# Shaping a minibinder against a Nocardia protein

The target is a putative restriction endonuclease domain-containing protein from Nocardia, and its sequence here may be a single domain: MSLHNELVEIAAAMDVPEGFRADAKGDVIVVSPQRSAHWHAIFDIAFRIRVKAPGLRIESDVKVAGTGKNDKAPDISIFHINSELHASKALTFVEIVSNSSRETDYIDKPGICAAAGVPEYLIVDPEREVWTLHTEPTSVGYQTVVTEPISAPVEIAGVRVDLG

The starting design is a 72-residue minibinder: PSEKVKQIVESAKKVLENMGLEVIEEKVKTGINDDEFRLYLADGRVMVIQVAYFAHGQIYVRISLVPASEVN

The predicted pose of the binder on its target:
Amino acid sequence: MSLHNELVEIAAAMDVPEGFRADAKGDVIVVSPQRSAHWHAIFDIAFRIRVKAPGLRIESDVKVAGTGKNDKAPDISIFHINSELHASKALTFVEIVSNSSRETDYIDKPGICAAAGVPEYLIVDPEREVWTLHTEPTSVGYQTVVTEPISAPVEIAGVRVDLG
Amino acid sequence: PSEKVKQIVESAKKVLENMGLEVIEEKVKTGINDDEFRLYLADGRVMVIQVAYFAHGQIYVRISLVPASEVN
């Protein structure tokens, strides 16, 4: 029996809390609330960052001050553990692309995040199977933009993270 | 660990026992916003249950099954 099939058997037999599901995904079982695919993508990535950077504050869908006229709530934002939620203190913002957010994530937000001084702005695009990392912010945009396959690890917040 | 996390861990242990995979030792490491359970199996593998806690009471659990040589 393969490891994956063994995990499928385990997941199927688990008695999980109400509102949760257990799924075998590749070589792991994920136990999580029943939510949208977008929610799972965000929290899977947040989990992968947490494992590599346990001493950082990682927030999801929480408003961050200093991101313009209306405070933005990135899918994931990363700070030092005792930091206030302000763009001037952010290490990284991450957006996971959905069909409804594509233009905003790629076109609108890079300029906003750079002007706010966010050192790293990462777009994760599951449909295109790439990530795009923006670094070196200025008042008019990021000076460095790198796109790689999701299979390639990314360096953010001082750690190397596997996204896929 | 929250009550939901305790339920998940106990369920995993029961499933392993029903499959004939005897748990011989359990270790727990508690972090600020995460917990990690290690269920050492008689067959030389470890089930690693990693729990991440997020805002609004949200939890996300990842379970892997690896040789004991891959865990420290």
């Amino acid at each position: 029996m393969s490891l994956h099939n063994e995990l499928v058997e385990i997941a199927a037999a688990m008695d999980v809390p109400e509102g949760f599901r257990a799924d075998a995904k590749g070589d792991v079982i994920v136990v999580s609330p029943q939510r949208s695919a977008h929610w799972h993508a965000i929290f899977d990535i947040a989990f992968r960052i947490r494992v590599k950077a346990p001493g950082l504050r990682i927030e999801s869908d929480v408003k961050v001050a200093g991101t313009g006229k209306n405070d933005k709530a990135p899918d994931i934002s990363i700070f030092h553990i005792n930091s206030e939620l302000h763009a001037s203190k952010a290490l990284t913002f991450v957006e996971i692309v959905s069909n409804s957010s594509r233009e905003t994530d790629y076109i609108d937000k890079p300029g906003i995040c750079a002007a706010a001084g966010v050192p790293e702005y990462l777009i994760v695009d599951p449909e295109r199977e790439v990530w795009t990392l923006h670094t070196e912010p200025t008042s008019v945009g990021y000076q460095t933009v790198v796109t790689e396959p999701i299979s390639a690890p990314v360096e953010i917040a001082g750690v190397r993270v596997d996204l896929g | 660990p929250s009550e939901k996390v305790k339920q998940i861990v106990e369920s995993a242990k029961k499933v392993l026992e029903n499959m004939g995979l005897e748990v011989i030792e359990e270790k727990v490491k508690t972090g600020i916003n995460d917990d990690e359970f290690r269920l050492y199996l008689a067959d030389g593998r470890v089930m690693v249950i990693q729990v991440a806690y997020f805002a609004h009471g949200q939890i996300y659990v990842r379970i892997s099954l690896v040789p004991a040589s891959e865990v420290n």

The binder's first helix lies against the target's Ile10 to Pro17, and its fourth strand pairs with the target strand carrying Ile29 and Val31. Side chains from the binder's sheet meet a target helix bearing Trp39, Phe43, Asp44, Phe47 and Arg50.

All structures and outcomes here are model predictions, untested by experiment. Each step edits the binder and is compared with the baseline, the best design up to that point.

## The binder's helix and sheet

What does Gln7→Leu/Arg45→Lys/Ala52→Tyr do?

It underperforms the starting design in silico and is dropped. Leu7 touches the target's Val16 and Pro17 but cannot make glutamine's hydrogen bond to the Val16 backbone. The shorter Lys45 only grazes target Glu6, where arginine forms a salt bridge. Tyr52 adds contact with target Arg50, which apparently does not make up for the lost polar interactions.

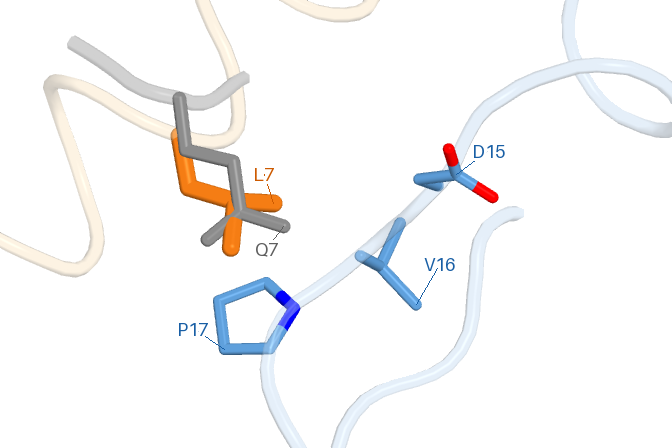
Gln7→Leu beside target Asp15, Val16 and Pro17, with the old side chain gray, the new one orange and target residues blue. The close-ups each come from a single predicted structure, whose polar contacts are dashed; the discussion ignores those that don't recur across predictions.

How does Tyr60→Trp/Ser64→Ala/Leu65→Pro compare?

It comes out about even in silico, so the baseline stays. Trp60 keeps tyrosine's target neighbors and reaches His40, but gives up the hydrogen bond to Asp44. Ala64 settles against target Val28, Pro65 still meets target Leu3, and binder Met47 leaves target Ile10. The gains and losses may cancel.

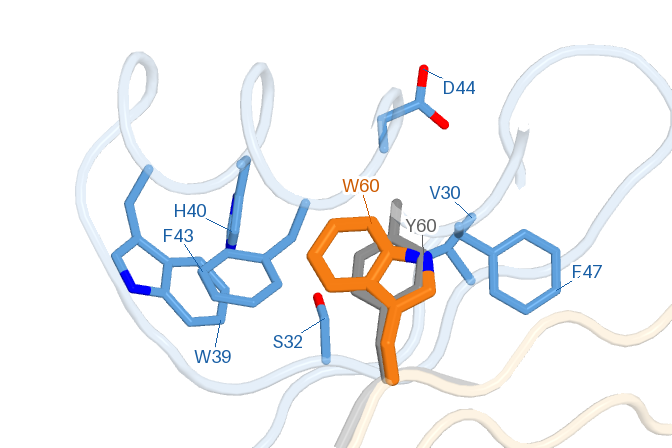
Tyr60→Trp among target Val30, Ser32, Trp39, His40, Phe43, Asp44 and Phe47.

What happens with Ser11→Asp/Val15→Leu/Phe54→Pro?

The design underperforms badly in silico and is discarded. It cannot be placed reliably on the target, so only the old contacts offer clues. Ser11 hydrogen-bonds to the backbone of target Asp15, where another aspartate could be repelled. Leucine may crowd Val15's place against target Ile10, Ala13 and Met14. Proline removes Phe54's ring from target Phe43 and Ala46 and could distort the strand.

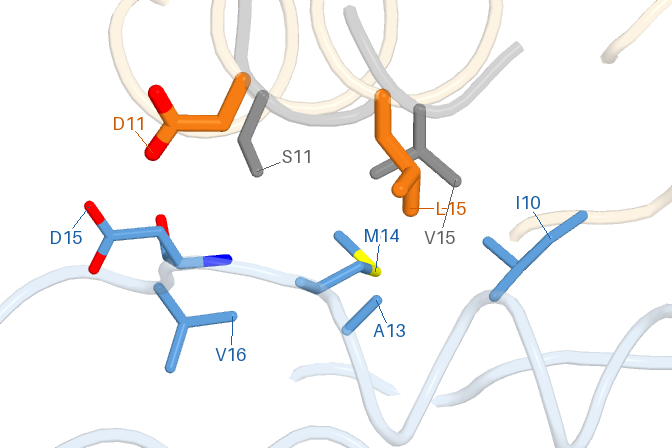
Val15→Leu and Ser11→Asp near target Ile10, Ala13, Met14, Asp15 and Val16.

Where does Lys4→His/His56→Gly lead?

It outperforms the baseline by a wide margin in silico, and both edits carry forward. The local contacts do not explain this: His4 meets target Pro17 and Phe20 just as lysine does, and loop position 56 has no lasting target contact either way. Glycine may let the loop turn more easily, since binder Phe54 now reaches target Ile58, and binder Asn33 and Ala52 rest against target Arg50.

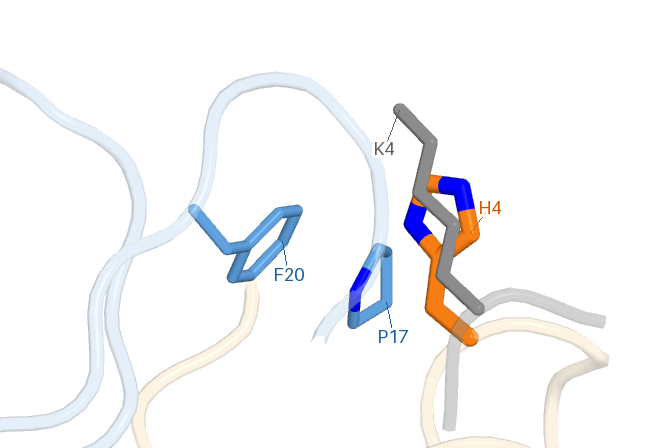
Lys4→His next to target Pro17 and Phe20.

## The strands facing target Phe47 and Val31

What comes of Gln50→Glu/Gln58→Leu/Arg62→Glu?

The trio underperforms heavily in silico and is not kept. Glu62 escapes arginine's proximity to the positive target Arg48, but turns a salt bridge with target Asp44 into a meeting of negative charges. Glu50 puts another charge against target Phe47. Leu58 trades a hydrogen bond to target Trp39 for contact with Phe43. The added acids are plausible causes, though neither is tested alone.

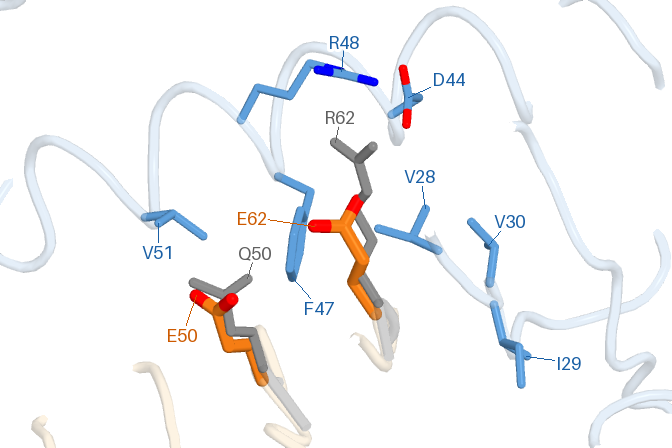
Arg62→Glu and Gln50→Glu with target Val28, Ile29, Val30, Asp44, Phe47, Arg48 and Val51.

How does the design respond to Gln7→Lys/Gln50→Ile/Tyr60→Phe?

In silico it underperforms by far, leaving the baseline in place. Lys7 lacks glutamine's hydrogen bonds to the target backbone at Asp15 and Val16, and Ile50 scarcely reaches target Phe47. Without a hydroxyl, Phe60 loses the hydrogen bond to target Asp44 and also the contact with Val30. Binder Arg62's salt bridge disappears too, so polar anchoring thins in both helix and sheet.

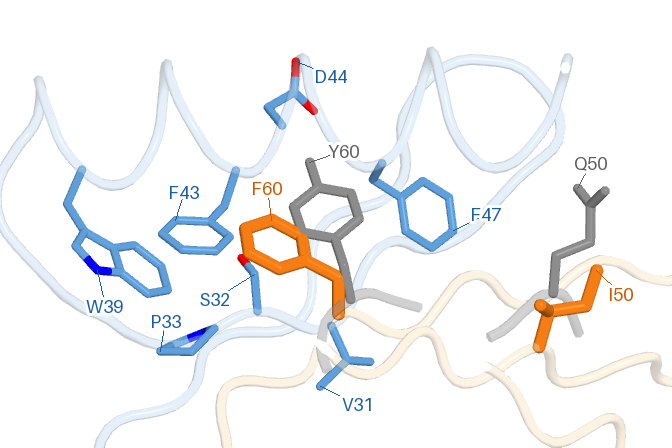
Tyr60→Phe and Gln50→Ile with target Val31, Ser32, Pro33, Trp39, Phe43, Asp44 and Phe47.

What about Ile8→Val/Ala52→Val/Leu65→Met?

This step underperforms sharply in silico and is set aside. Each new side chain keeps its target partners: Pro17 and Val31 for Val8, Phe47 and Arg50 for Val52, and Leu3 for Met65. However, binder Tyr53 loses its backbone hydrogen bond to target Arg50, and binder Phe54 leaves target Ile58. The bulkier Val52 may shift the strand, but the contacts explain little of so large a drop.

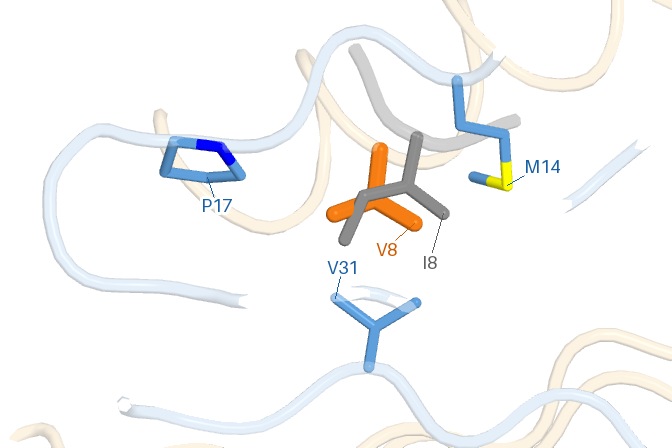
Ile8→Val near target Met14, Pro17 and Val31.

What is the effect of Ile8→Val/Asn33→Asp/Gln50→Pro?

The variant underperforms severely in silico, and the baseline holds. The shorter Val8 keeps target Pro17 but loses Val31. Asp33 gives up asparagine's contact with target Arg50, despite their opposite charges. Pro50 leaves target Phe47, as does binder Ala52. Proline lacks the backbone NH used in sheet hydrogen bonds, so it may unsettle this strand.

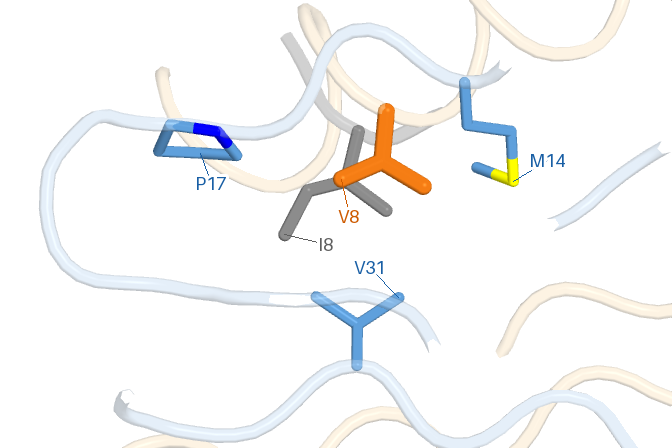
Ile8→Val with target Met14, Pro17 and Val31.

## Around target Trp39, Phe43 and Arg50

How does Gly31→Arg/Tyr53→Phe/Gln58→Leu fare?

It outperforms in silico and becomes the baseline. Where glycine makes no lasting contact, Arg31 reaches target Pro54 and hydrogen-bonds to the backbone of target Val51. Phe53 keeps the backbone hydrogen bond to target Arg50, which needs no hydroxyl. Leu58 replaces glutamine's hydrogen bond with nonpolar contact across target Pro33, Trp39 and Phe43. Leu58 also appears in the losing step with Glu50 and Glu62, which suggests the acids are the trouble there.

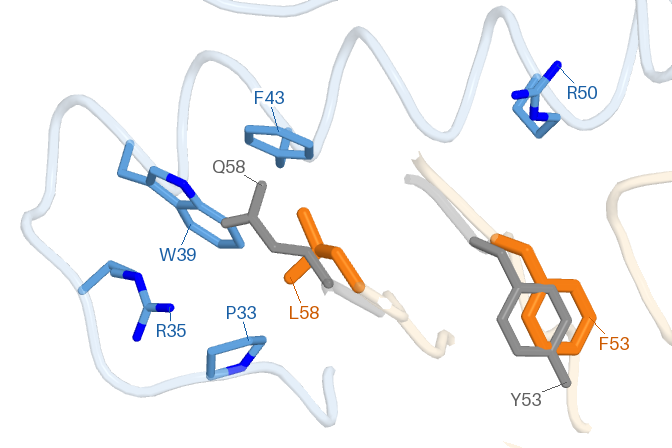
Gln58→Leu and Tyr53→Phe with target Pro33, Arg35, Trp39, Phe43 and Arg50.

What follows from Leu21→Ile/Ala55→Val/Tyr60→Trp?

The result underperforms steeply in silico and goes no further. Like the residues they replace, Ile21 and Val55 only brush target Glu6 and Glu59, respectively. Trp60 again adds target His40, while binder Met19 loses target Glu9. These changes hardly account for the outcome. Since Trp60 is part of an even result earlier, the new branched side chains may be straining the binder itself.

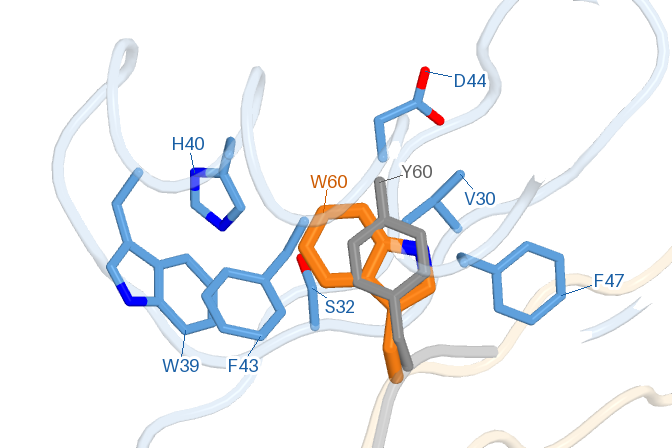
Tyr60→Trp surrounded by target Val30, Ser32, Trp39, His40, Phe43, Asp44 and Phe47.

What does Ala55→Gly/Val61→Leu bring?

The pair underperforms by a large margin in silico and is left behind. Gly55 stays on the fringe, and Leu61 retains both backbone pairing and side-chain contact with target Val31. Farther off, binder Gln7 loses its hydrogen bond to target Val16, and binder Arg31 leaves target Val51 and Pro54. A longer side chain at the strand pairing, or a more flexible strand, could shift the whole binder.

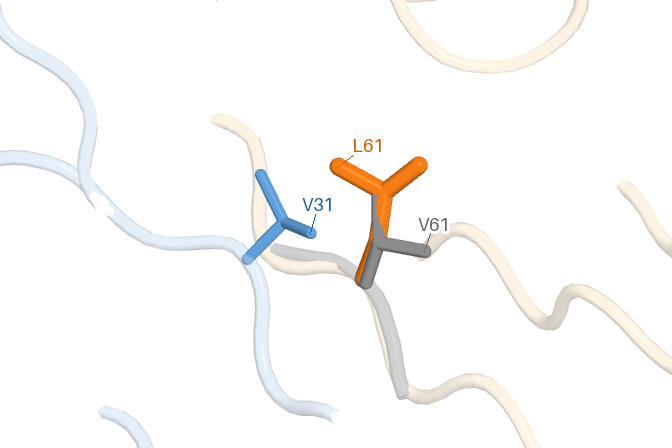
Val61→Leu against target Val31.

How do things go with Phe54→Tyr/Val61→Trp?

The design greatly underperforms in silico, so neither edit stays. Trp61 keeps target Val31 and adds Phe20, but Tyr54 loses phenylalanine's whole seat among target Phe43, Ala46, Arg50 and Ile58. Binder Arg31 comes away too. Either the hydroxyl fits that seat poorly or the large tryptophan levers the binder out of position.

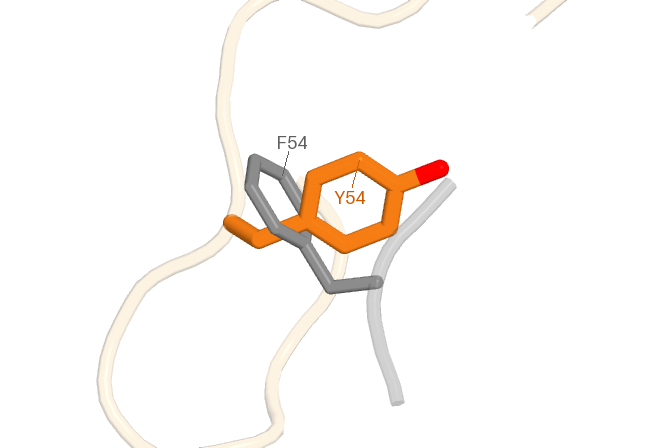
Phe54→Tyr, with the old binder laid onto the new pose and no target residue close enough to be drawn.

What changes with Ala12→Asp/Asp34→His?

It underperforms in silico and is not adopted, although both positions gain contact. Asp12 presses on target Met14, and His34 meets target Arg50 and Val51. Binder Asn33 loses a hydrogen bond to the backbone of target Pro54. That loss, or a charge placed against nonpolar methionine, may outweigh the added surface.

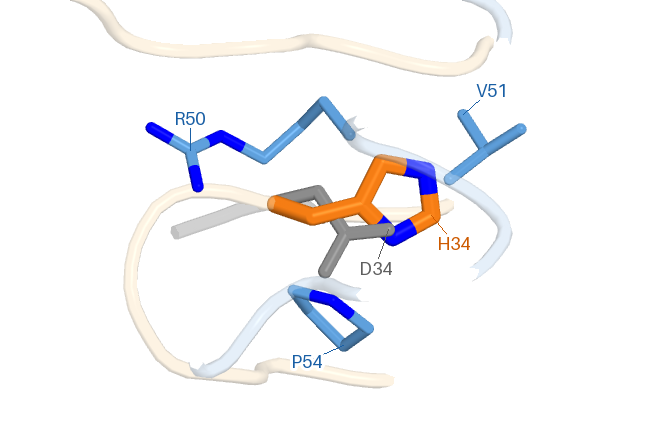
Asp34→His beside target Arg50, Val51 and Pro54.

How does Ile32→Phe/Tyr60→Thr/Arg62→Ala turn out?

In silico it underperforms drastically and is dropped. Phe32 finds target Ile81, but the center of the interface empties. Thr60 keeps only target Phe43 from tyrosine's broad patch, while Ala62 keeps target Phe47 but loses Val28 and the Asp44 salt bridge. Small side chains probably cannot fill the space between the target's strand and helix.

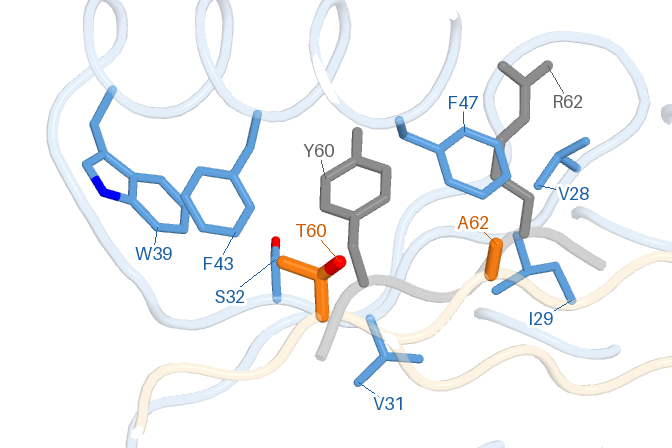
Tyr60→Thr and Arg62→Ala with target Val28, Ile29, Val31, Ser32, Trp39, Phe43 and Phe47.

## The edges near target Glu9 and Pro54

What is the result of Val15→Tyr/Asp34→Val/Gln50→Val?

It roughly matches the baseline in silico and does not replace it. Tyr15 keeps target Ile10 and Ala13 but loses Met14, and binder Met19 leaves target Glu9 and Ile10. Val34 gains target Arg50 and Val51, while Val50 maintains contact with target Phe47. Gains on the sheet may offset losses along the helix.

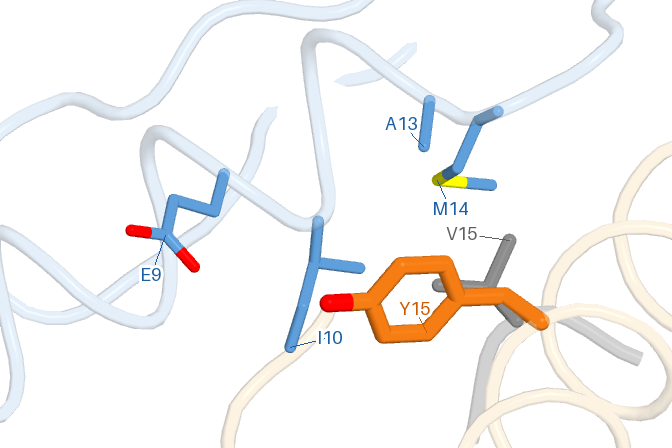
Val15→Tyr near target Glu9, Ile10, Ala13 and Met14.

What happens on making His4→Lys/Met19→Arg/Asp34→Thr?

This step outperforms in silico, and its edits join the baseline. Arg19 forms a salt bridge with target Glu9 while keeping methionine's contact with Ile10, a natural fit for a long chain with a charged tip. Thr34 rests against target Arg50. Lys4 restores the starting residue and regains target Phe20, hinting that Gly56 matters more than His4 in their shared gain.

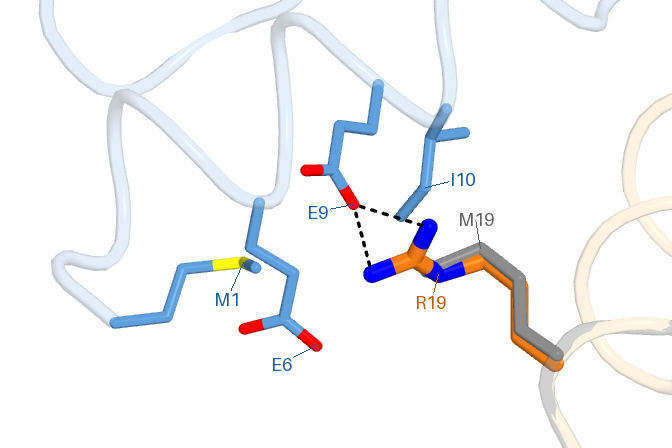
Met19→Arg with target Met1, Glu6, Glu9 and Ile10.

How does Arg31→Lys/Thr34→Ile/Ile59→Ala perform?

It underperforms in silico, so the baseline stands. Ile34 adds target Val51 and Pro54, but Lys31 loses arginine's hold on Pro54, and the small Ala59 hardly reaches target Phe20. As with histidine and valine, broader contact at position 34 brings no overall gain, though the accompanying edits could be masking a benefit.

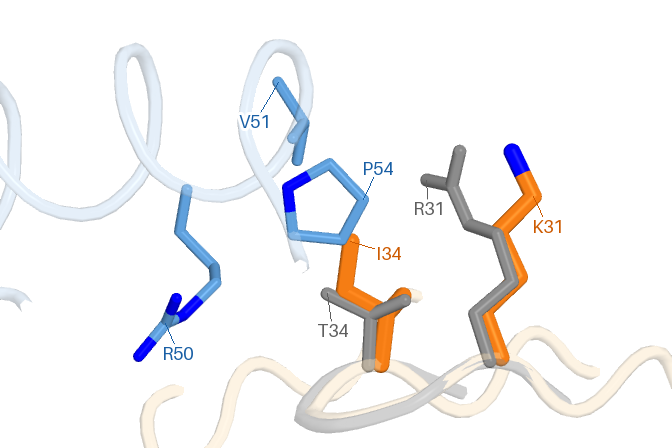
Thr34→Ile and Arg31→Lys with target Arg50, Val51 and Pro54.

## What this target wants

The best design carries Met19→Arg/Gly31→Arg/Asp34→Thr/Tyr53→Phe/His56→Gly/Gln58→Leu. It far outperforms the start in silico, and its interface is predicted with confidence.

Its sequence is: PSEKVKQIVESAKKVLENRGLEVIEEKVKTRINTDEFRLYLADGRVMVIQVAFFAGGLIYVRISLVPASEVN

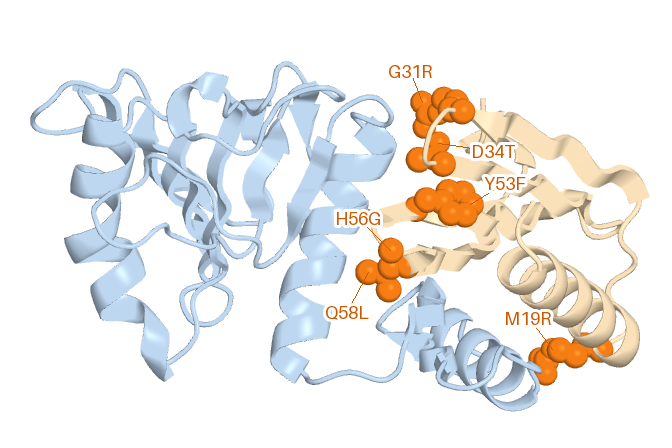
The whole final complex, with the target pale blue, the binder pale orange and side chains that differ from the start as orange spheres.

Because the edits come in groups, preferences at single positions are inferences. The predictions favor backbone pairing of binder Val61 and Ile63 with target Val31 and Ile29, flanked by well-fitted nonpolar side chains. Binder Phe54, Leu58 and a large aromatic at 60 cover the target's Trp39, Phe43 and Phe47 face, with the long Arg62 alongside. Binder Ile8 and Ile59 meet target Pro17 and Phe20, and the flexible Gly56 sits in the loop.

Around this core, the predictions favor polar side chains with matching partners. Binder Gln7 and Ser11 hydrogen-bond to the target backbone at Asp15 and Val16, while binder Arg19 and Arg45 pair with target Glu9 and Glu6. Binder Arg31, Asn33 and Thr34 hold the edge at target Arg50 and Pro54.

They disfavor designs with new acids at binder positions 11, 12, 33, 50 or 62, proline at 50 or 54, extra bulk at 52 or 61, or smaller side chains at 8, 59, 60 or 62. Added contact is no guarantee of better predicted binding, especially when established contacts are lost elsewhere.